The starting design was a 75-residue minibinder with three helices, set against a largely helical surface of a DUF86 domain-containing protein from Paenibacillaceae.

Target sequence: MSDEVVKDLNDNQQSRELFMYFGLAVYYSQALEQQLANLIMLMKLSQGEMVSEQQFTEQFQRKLSSSLGQLVNEIGHHFSFSDEETAQLKALWKQRNYIVHDYFKKRIHDTFNVDGRMIMITELQEFSSQAQKLEERLQSYTKELYDNI

Starting binder: MRRFYPLSPEEIERLIALVRKAMKELGEGSPEVFALVFSYAYNIVSWSNDLSEEEVEELVRELVREFKEKKERRR

Here is the predicted structure of the unmutated complex.
């Protein structure tokens, strides 16, 4: 197999890998949004803000349509997160907006070469890792709420 | 990828219906119990996408019993 054919196969494989990690980043951001919506609704109910099942389900559905930024702003009004947790949420919100809206507009030239694609893959992996870690902390906090009713 | 995933609108509506059904069967009408059962079941189902409908229904019933008892003990 010629060196040019081997290089072409590697470039194709790395390009597929890039789009896979882009898809995973978007997936994890959506999962985080649902987890935040669920937590916000629980805390609102525990504070006496909901009086009926129908009210809960209607507001929950609206929260699921909310952007990550709206959810991050709302959780700050109902709960005290640590400064570290707040900073993580805000950073993820900014990075998610960049990935969803502008990523390929700003990175298109990086997609043409190995080094550029590796930078993008690393960035997407770091975002996904941060989203997963934050989701785990939200899950733990949610479980504490359930255990303390 | 078994950590979690977004539930579709159809899956959410189905879960709501299961919680309503279980609460009616067990004589529970509290919006607090509804929200706790739904939210906890939502977390569990999101972490496991291979539960059958029967398994989800039994999970929901057990959660209604559990949170109904917790509410009564809190009084």
């Amino acid at each position: 197999m010629s060196d040019e054919v081997v290089k072409d196969l590697n470039d194709n494989q790395q390009s597929r890998e890039l789009f896979m990690y882009f898809g995973l980043a978007v997936y994890y951001s959506q999962a985080l949004e649902q987890q935040l919506a669920n937590l916000i609704m629980l805390m609102k109910l525990s504070q006496g803000e909901m009086v009926s099942e129908q009210q809960f389900t209607e507001q929950f559905q609206r929260k699921l349509s909310s952007s990550l930024g709206q959810l991050v702003n709302e959780i700050g009004h109902h709960f005290s997160f640590s400064d570290e947790e707040t900073a993580q949420l805000k950073a993820l919100w900014k990075q998610r907006n960049y990935i969803v809206h502008d990523y390929f507009k700003k990175r298109i030239h990086d997609t043409f070469n190995v080094d550029g694609r590796m930078i993008m893959i690393t960035e997407l992996q770091e975002f996904s890792s941060q989203a997963q870690k934050l989701e785990e902390r939200l899950q733990s906090y949610t479980k504490e709420l359930y255990d303390n009713i | 990828m078994r950590r979690f995933y977004p539930l579709s609108p159809e899956e959410i509506e189905r879960l709501i219906a299961l919680v309503r059904k279980a609460m009616k069967e067990l004589g529970e009408g509290s919006p607090e119990v509804f929200a706790l059962v739904f939210s906890y079941a939502y977390n569990i189902v999101s972490w496991s996408n291979d539960l059958s409908e029967e398994e989800v229904e039994e999970l929901v019933r057990e959660l209604v019993r559990e949170f109904k008892e917790k509410k009564e003990r809190r009084r």

Every structure and binding effect described here was computed rather than measured.

Helix 2 supplied most of the interface. Its Phe34, Ala35 and Phe38 gathered around target Phe56, while Ser39, Tyr42 and Asn43 hydrogen-bonded to target Asn38, Gln34 and Gln35. From helix 1, Arg20 formed a salt bridge with target Glu53. Phe4, in the opening loop, lay near target Tyr27, and helix 3 met target Tyr146 and Ile149.

Each variant was built on the best design so far, called the template, and compared with it. Residues belong to the binder unless marked as the target's.

## Variant 1: position 40

Tyr40→Lys: predicted binding improved over the template. The helix 2 tyrosine had rested against target Tyr146. Lysine kept that contact and added a hydrogen bond from its backbone, and neighboring Ser39 also bonded to the same target residue. These bonds may have outweighed the packing lost at target Asn38 and Ile149. Lys40 was carried forward.

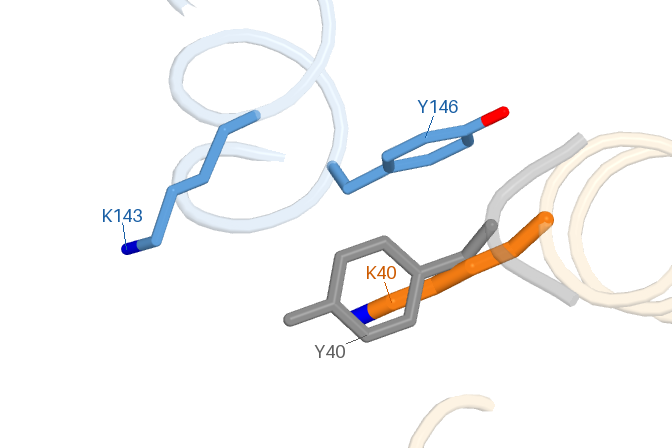
Tyr40→Lys, with the old side chain in gray, the new one in orange, and target Lys143 and Tyr146 in blue. These views use one predicted model apiece and draw its polar contacts as dashes; the text goes by what most predictions agree on, which may be fewer bonds.

## Variant 2: position 74

The Arg74→Tyr variant was predicted to bind less strongly. Near the end of helix 3, arginine had only grazed target Ile149, and tyrosine found no lasting contact. The opening loop gained contacts, so the interface offered little explanation for the decline. Arg74 stayed.

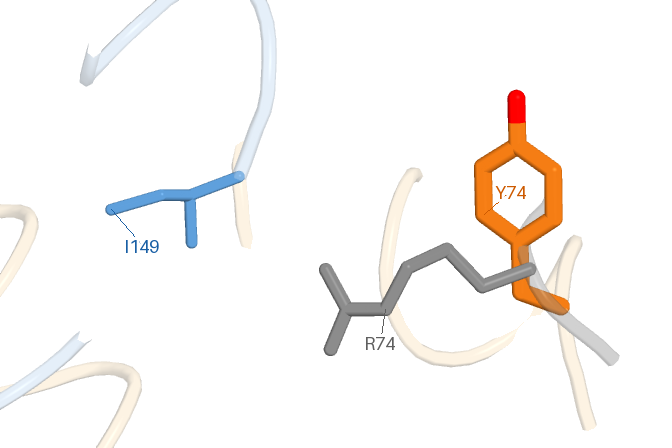
Arg74→Tyr, shown with target Ile149.

## Variant 3: position 42

As far as predicted binding went, Tyr42→Leu was highly detrimental. The helix 2 ring had lain against target Phe60 and Leu64, and with leucine the binder could not be placed reliably. Leucine is hydrophobic but shorter and branched, so it may have been unable to cover this patch.

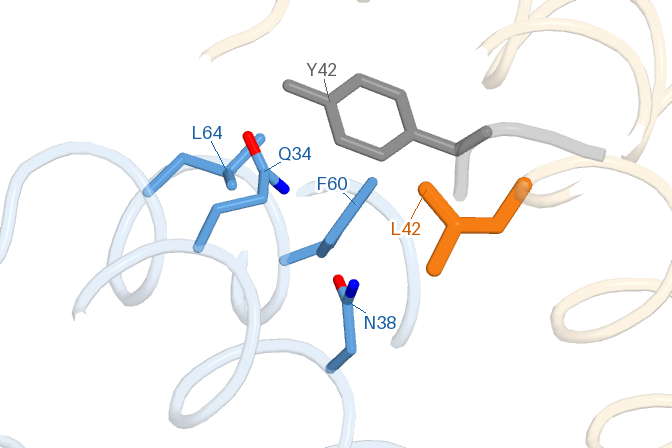
Tyr42→Leu, with target Gln34, Asn38, Phe60 and Leu64.

## Variant 4: position 47

Trp47→Arg: computed binding deteriorated versus the template. Tryptophan, on helix 2, had covered target Ala31 and Glu135. Arginine formed a salt bridge with that glutamate and a hydrogen bond to target Gln139, while Asn43 lost its own bond to that glutamine. The new polar contacts, which must compete with water, apparently did not repay the loss of a broad ring.

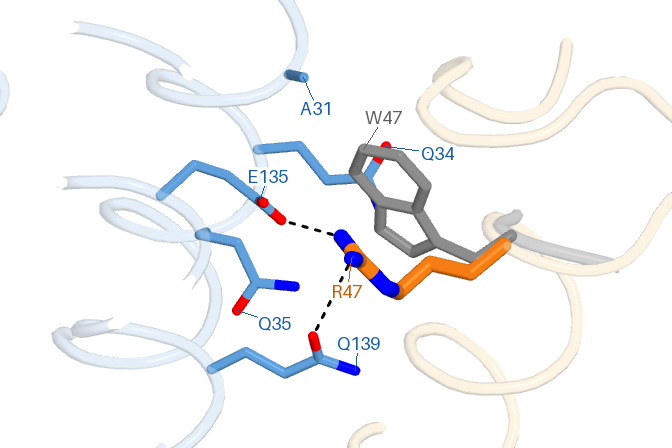
Trp47→Arg, with target Ala31, Glu135 and Gln139.

## Variant 5: positions 34 and 38

The Phe34→Lys + Phe38→Met variant was expected to bind far less strongly. On helix 2, Phe34 had pressed against target Glu53 and Thr57, and Phe38 against target Phe56 and Phe60. No dependable arrangement of the complex emerged. Exchanging two rings for flexible chains, one of them charged, plausibly disrupted this packing, though neither mutation could be blamed alone.

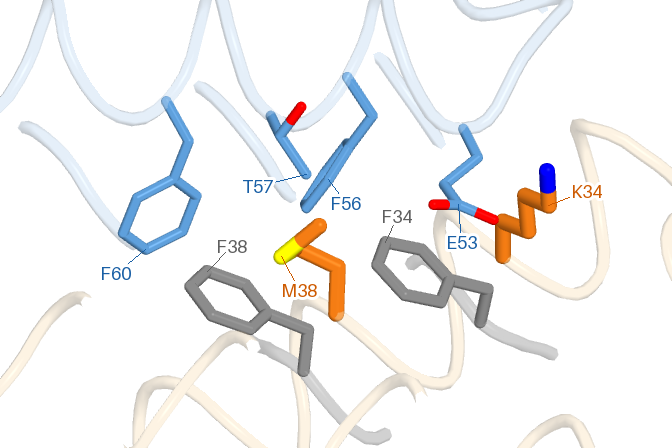
Phe34→Lys + Phe38→Met, overlaid on the template's pose, with target Glu53, Phe56, Thr57 and Phe60.

## Variant 6: positions 20 and 43

For modelled binding to the target, Arg20→Glu + Asn43→Ala was severely detrimental, and the binder's placement became uncertain. Arg20 had paired with target Glu53, which a glutamate would tend to repel. Asn43 had hydrogen-bonded to target Gln35 and Gln139, which alanine's methyl group cannot do. Either change, or both, could have been responsible.

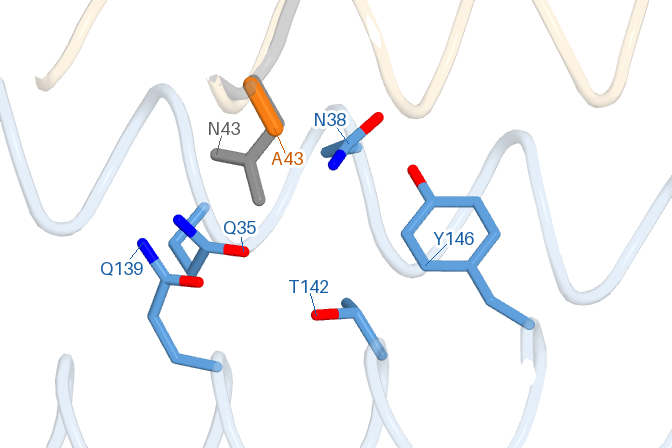
Asn43→Ala, overlaid on the template's pose, with target Gln35, Asn38 and Gln139.

## Variant 7: position 74

Arg74→Phe: predicted binding held steady versus the template. Like arginine, phenylalanine merely brushed target Ile149, and a new hydrogen bond from Arg2 to target Gln139 brought no clear benefit. The positive charge thus seemed dispensable, making its loss an unlikely explanation for the tyrosine result. The template kept Arg74.

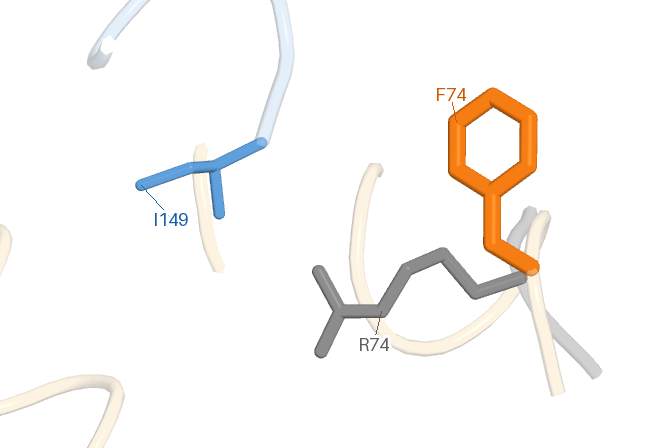
Arg74→Phe, shown with target Ile149.

## Variant 8: position 34

The Phe34→Gly variant was predicted to bind much less strongly, and no convincing complex was found. Glycine left no side chain to meet target Glu53 and Thr57, and its flexibility may also have loosened helix 2. This single mutation showed that position 34 mattered even with Phe38 intact.

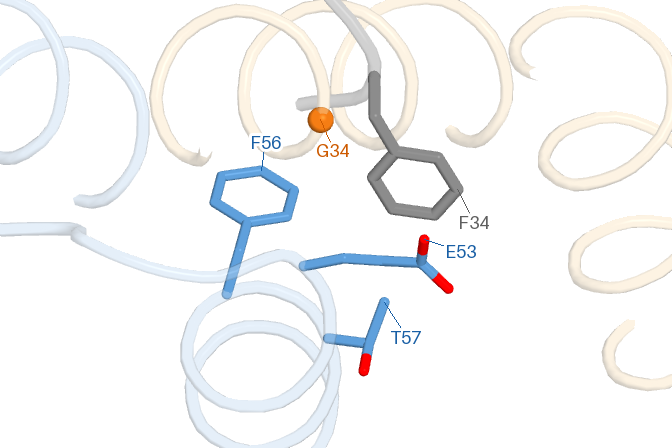
Phe34→Gly, overlaid on the template's pose, with target Glu53, Phe56 and Thr57.

## Variant 9: positions 34 and 40

In terms of computed binding, Phe34→Ala + Lys40→Tyr was strongly detrimental, leaving the binder without a well-defined position. It removed the ring facing target Glu53 and Thr57 and undid the favorable mutation beside target Tyr146, so the effects were entangled. Still, alanine suits helices well, which suggested that position 34 needed packing bulk beyond a stable backbone.

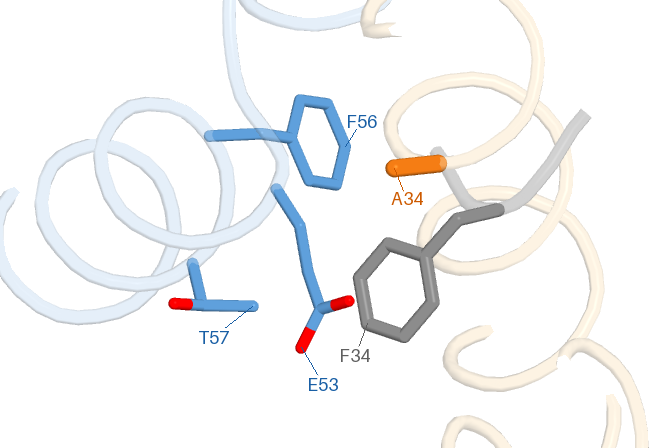
Phe34→Ala, overlaid on the template's pose, with target Glu53, Phe56 and Thr57.

## Variant 10: position 70

Lys70→Tyr: modelled binding deteriorated sharply versus the template. The helix 3 lysine had hydrogen-bonded to the backbone of target Tyr146. Tyrosine instead bonded to the backbone of target Ile149 and leaned on that residue. This exchange hardly explained so large a drop, although losing a positive charge near target Asp147 may have contributed.

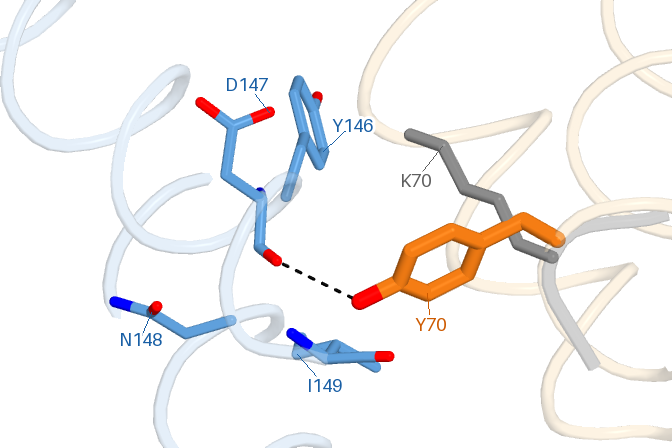
Lys70→Tyr, with target Tyr146, Asp147, Asn148 and Ile149.

## Variant 11: position 31

The Pro31→Leu variant was expected to bind far more strongly. Early in helix 2, proline had touched only target Ser52, whereas leucine spread across target Met50, Val51, Ser52 and Glu53. Its longer hydrophobic side chain probably fitted this loop and the adjoining helix more fully. Elsewhere, Lys70 gained a salt bridge with target Asp147 and Arg2 a hydrogen bond to target Gln139, while Lys40 and Lys70 lost their bonds to target Tyr146. This variant became the template.

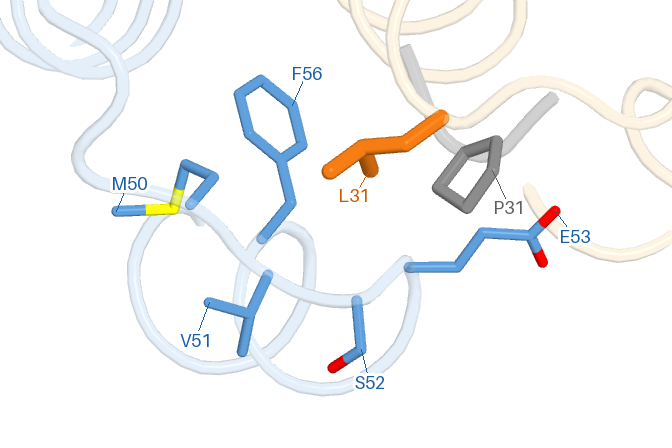
Pro31→Leu, with target Met50, Val51, Ser52 and Glu53.

## Variant 12: positions 32 and 42

As far as predicted binding went, Glu32→Thr + Tyr42→Phe was beneficial. Both sites lay on helix 2. Position 32 only skimmed target Leu45 and Ile149, before and after. Phe42 gave up tyrosine's hydrogen bond to target Gln34 but still lay against target Gln34, Phe60 and Leu64. Together with the leucine result at position 42, this suggested that the ring mattered more than the hydroxyl. Arg20, Ser39 and Arg74 also gained contacts. Neither mutation could be credited separately, and both entered the template.

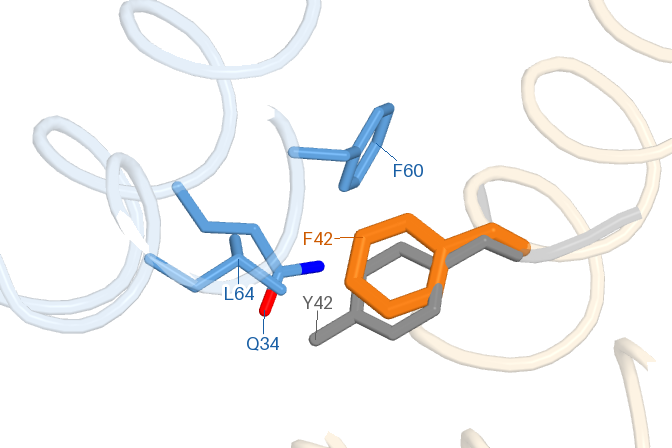
Tyr42→Phe, with target Gln34, Phe60 and Leu64.

## Variant 13: position 43

Asn43→Ala: computed binding deteriorated greatly versus the template. Alanine lost the hydrogen bond to target Gln35 and made only glancing contacts. The opening loop also changed partners, with Phe4 leaving target Tyr27. The mutation was therefore costly even with Arg20 intact, plausibly because this polar part of the target suited an amide.

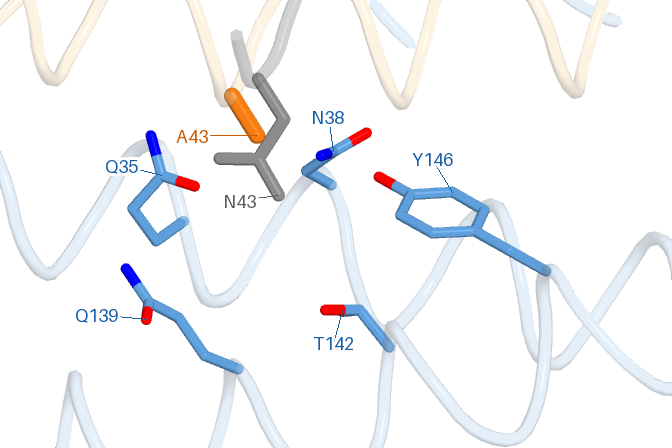
Asn43→Ala, with target Gln35, Asn38 and Tyr146.

## Variant 14: position 43

The Asn43→Gly variant was predicted to bind less strongly. Glycine likewise lost the bond to target Gln35 and scarcely reached target Asn38, again pointing to the value of the amide. The penalty was smaller than alanine's, perhaps because Ile12 and Phe34 gained packing against target Leu64 and Phe56, respectively. Asn43 remained.

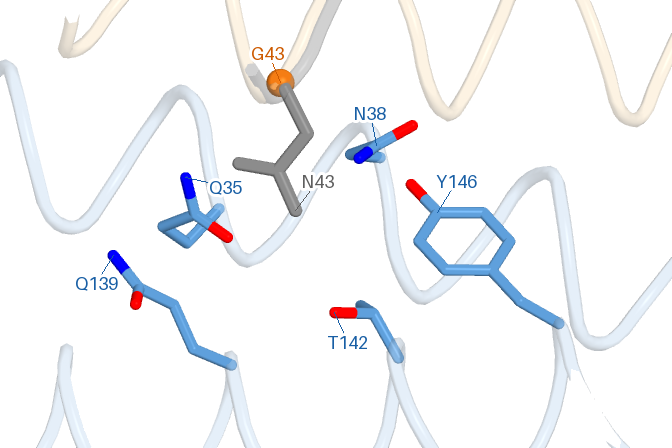
Asn43→Gly, with target Gln35, Asn38 and Tyr146.

## Variant 15: position 35

For modelled binding to the target, Ala35→Val was highly detrimental. The helix 2 alanine had nestled against target Leu45 and Phe56, yet the larger valine kept no consistent contact. Its branched side chain may have been too bulky for the space, shifting the helix away.

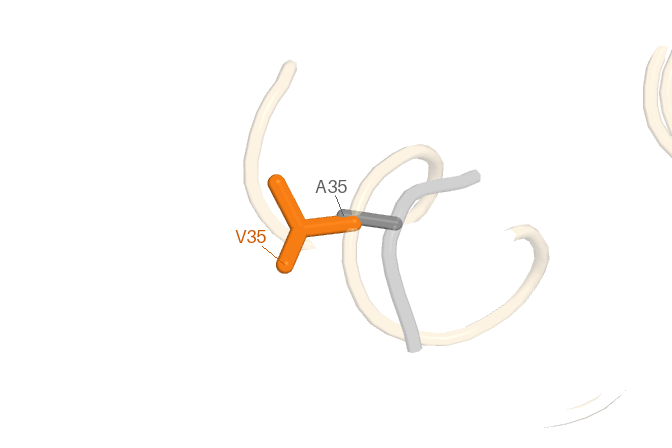
Ala35→Val, with the old binder overlaid on the new pose and no target residue near enough to draw.

## Variant 16: position 4

Phe4→Pro: predicted binding deteriorated steeply versus the template. Proline preserved the loop's backbone hydrogen bond to target Tyr27 and still touched target Ala31, but no longer reached target Gln30 or Gln34. Arg2 also lost its salt bridge with target Glu135 and its bond to target Gln139. The smaller, more constrained residue probably reshaped the loop, and new contacts from Arg3, Leu7 and Ile12 did not compensate.

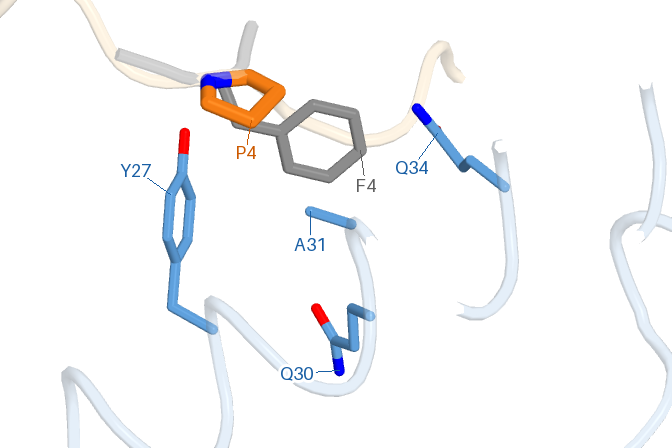
Phe4→Pro, with target Tyr27, Gln30, Ala31 and Gln34.

## What the predictions favored

The best design was variant 12, carrying Pro31→Leu + Glu32→Thr + Tyr40→Lys + Tyr42→Phe. It was predicted to bind far better than the starting design, with a confidently modelled interface.

Final binder: MRRFYPLSPEEIERLIALVRKAMKELGEGSLTVFALVFSKAFNIVSWSNDLSEEEVEELVRELVREFKEKKERRR

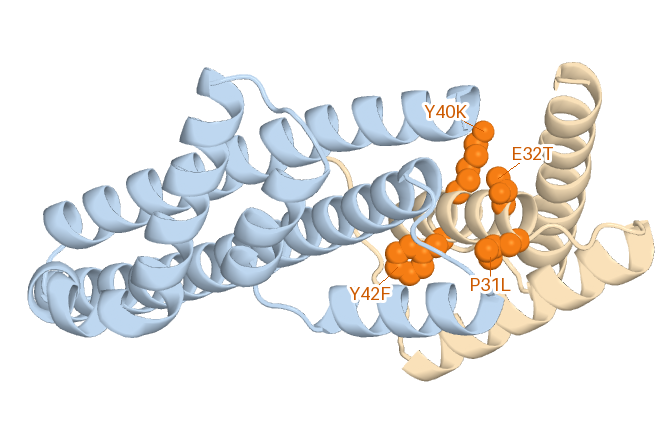
The whole final complex, with the target in pale blue, the binder in pale orange and side chains that differ from the start as orange spheres.

The predictions favored a helix 2 with hydrophobic side chains sized to each site: leucine at 31 along the target's Met50–Ser52 loop, phenylalanine at 34 against target Glu53 and Thr57, a small alanine at 35, and an aromatic ring at 42 over target Phe60 and Leu64. Phe38 shared this surface but was never mutated alone. Lysine was preferred to tyrosine at 40, asparagine at 43 partnered target Gln35, and tryptophan was preferred to arginine at 47.

Around that helix, the predictions favored Phe4 in the opening loop and Lys70 near target Asp147. The best design also kept Arg20 paired with target Glu53, though its contribution was not isolated. The changes to avoid were removing the aromatic rings at 4, 34, 42 or 47, putting valine at 35, stripping the amide from 43, and placing tyrosine at 70 or 74.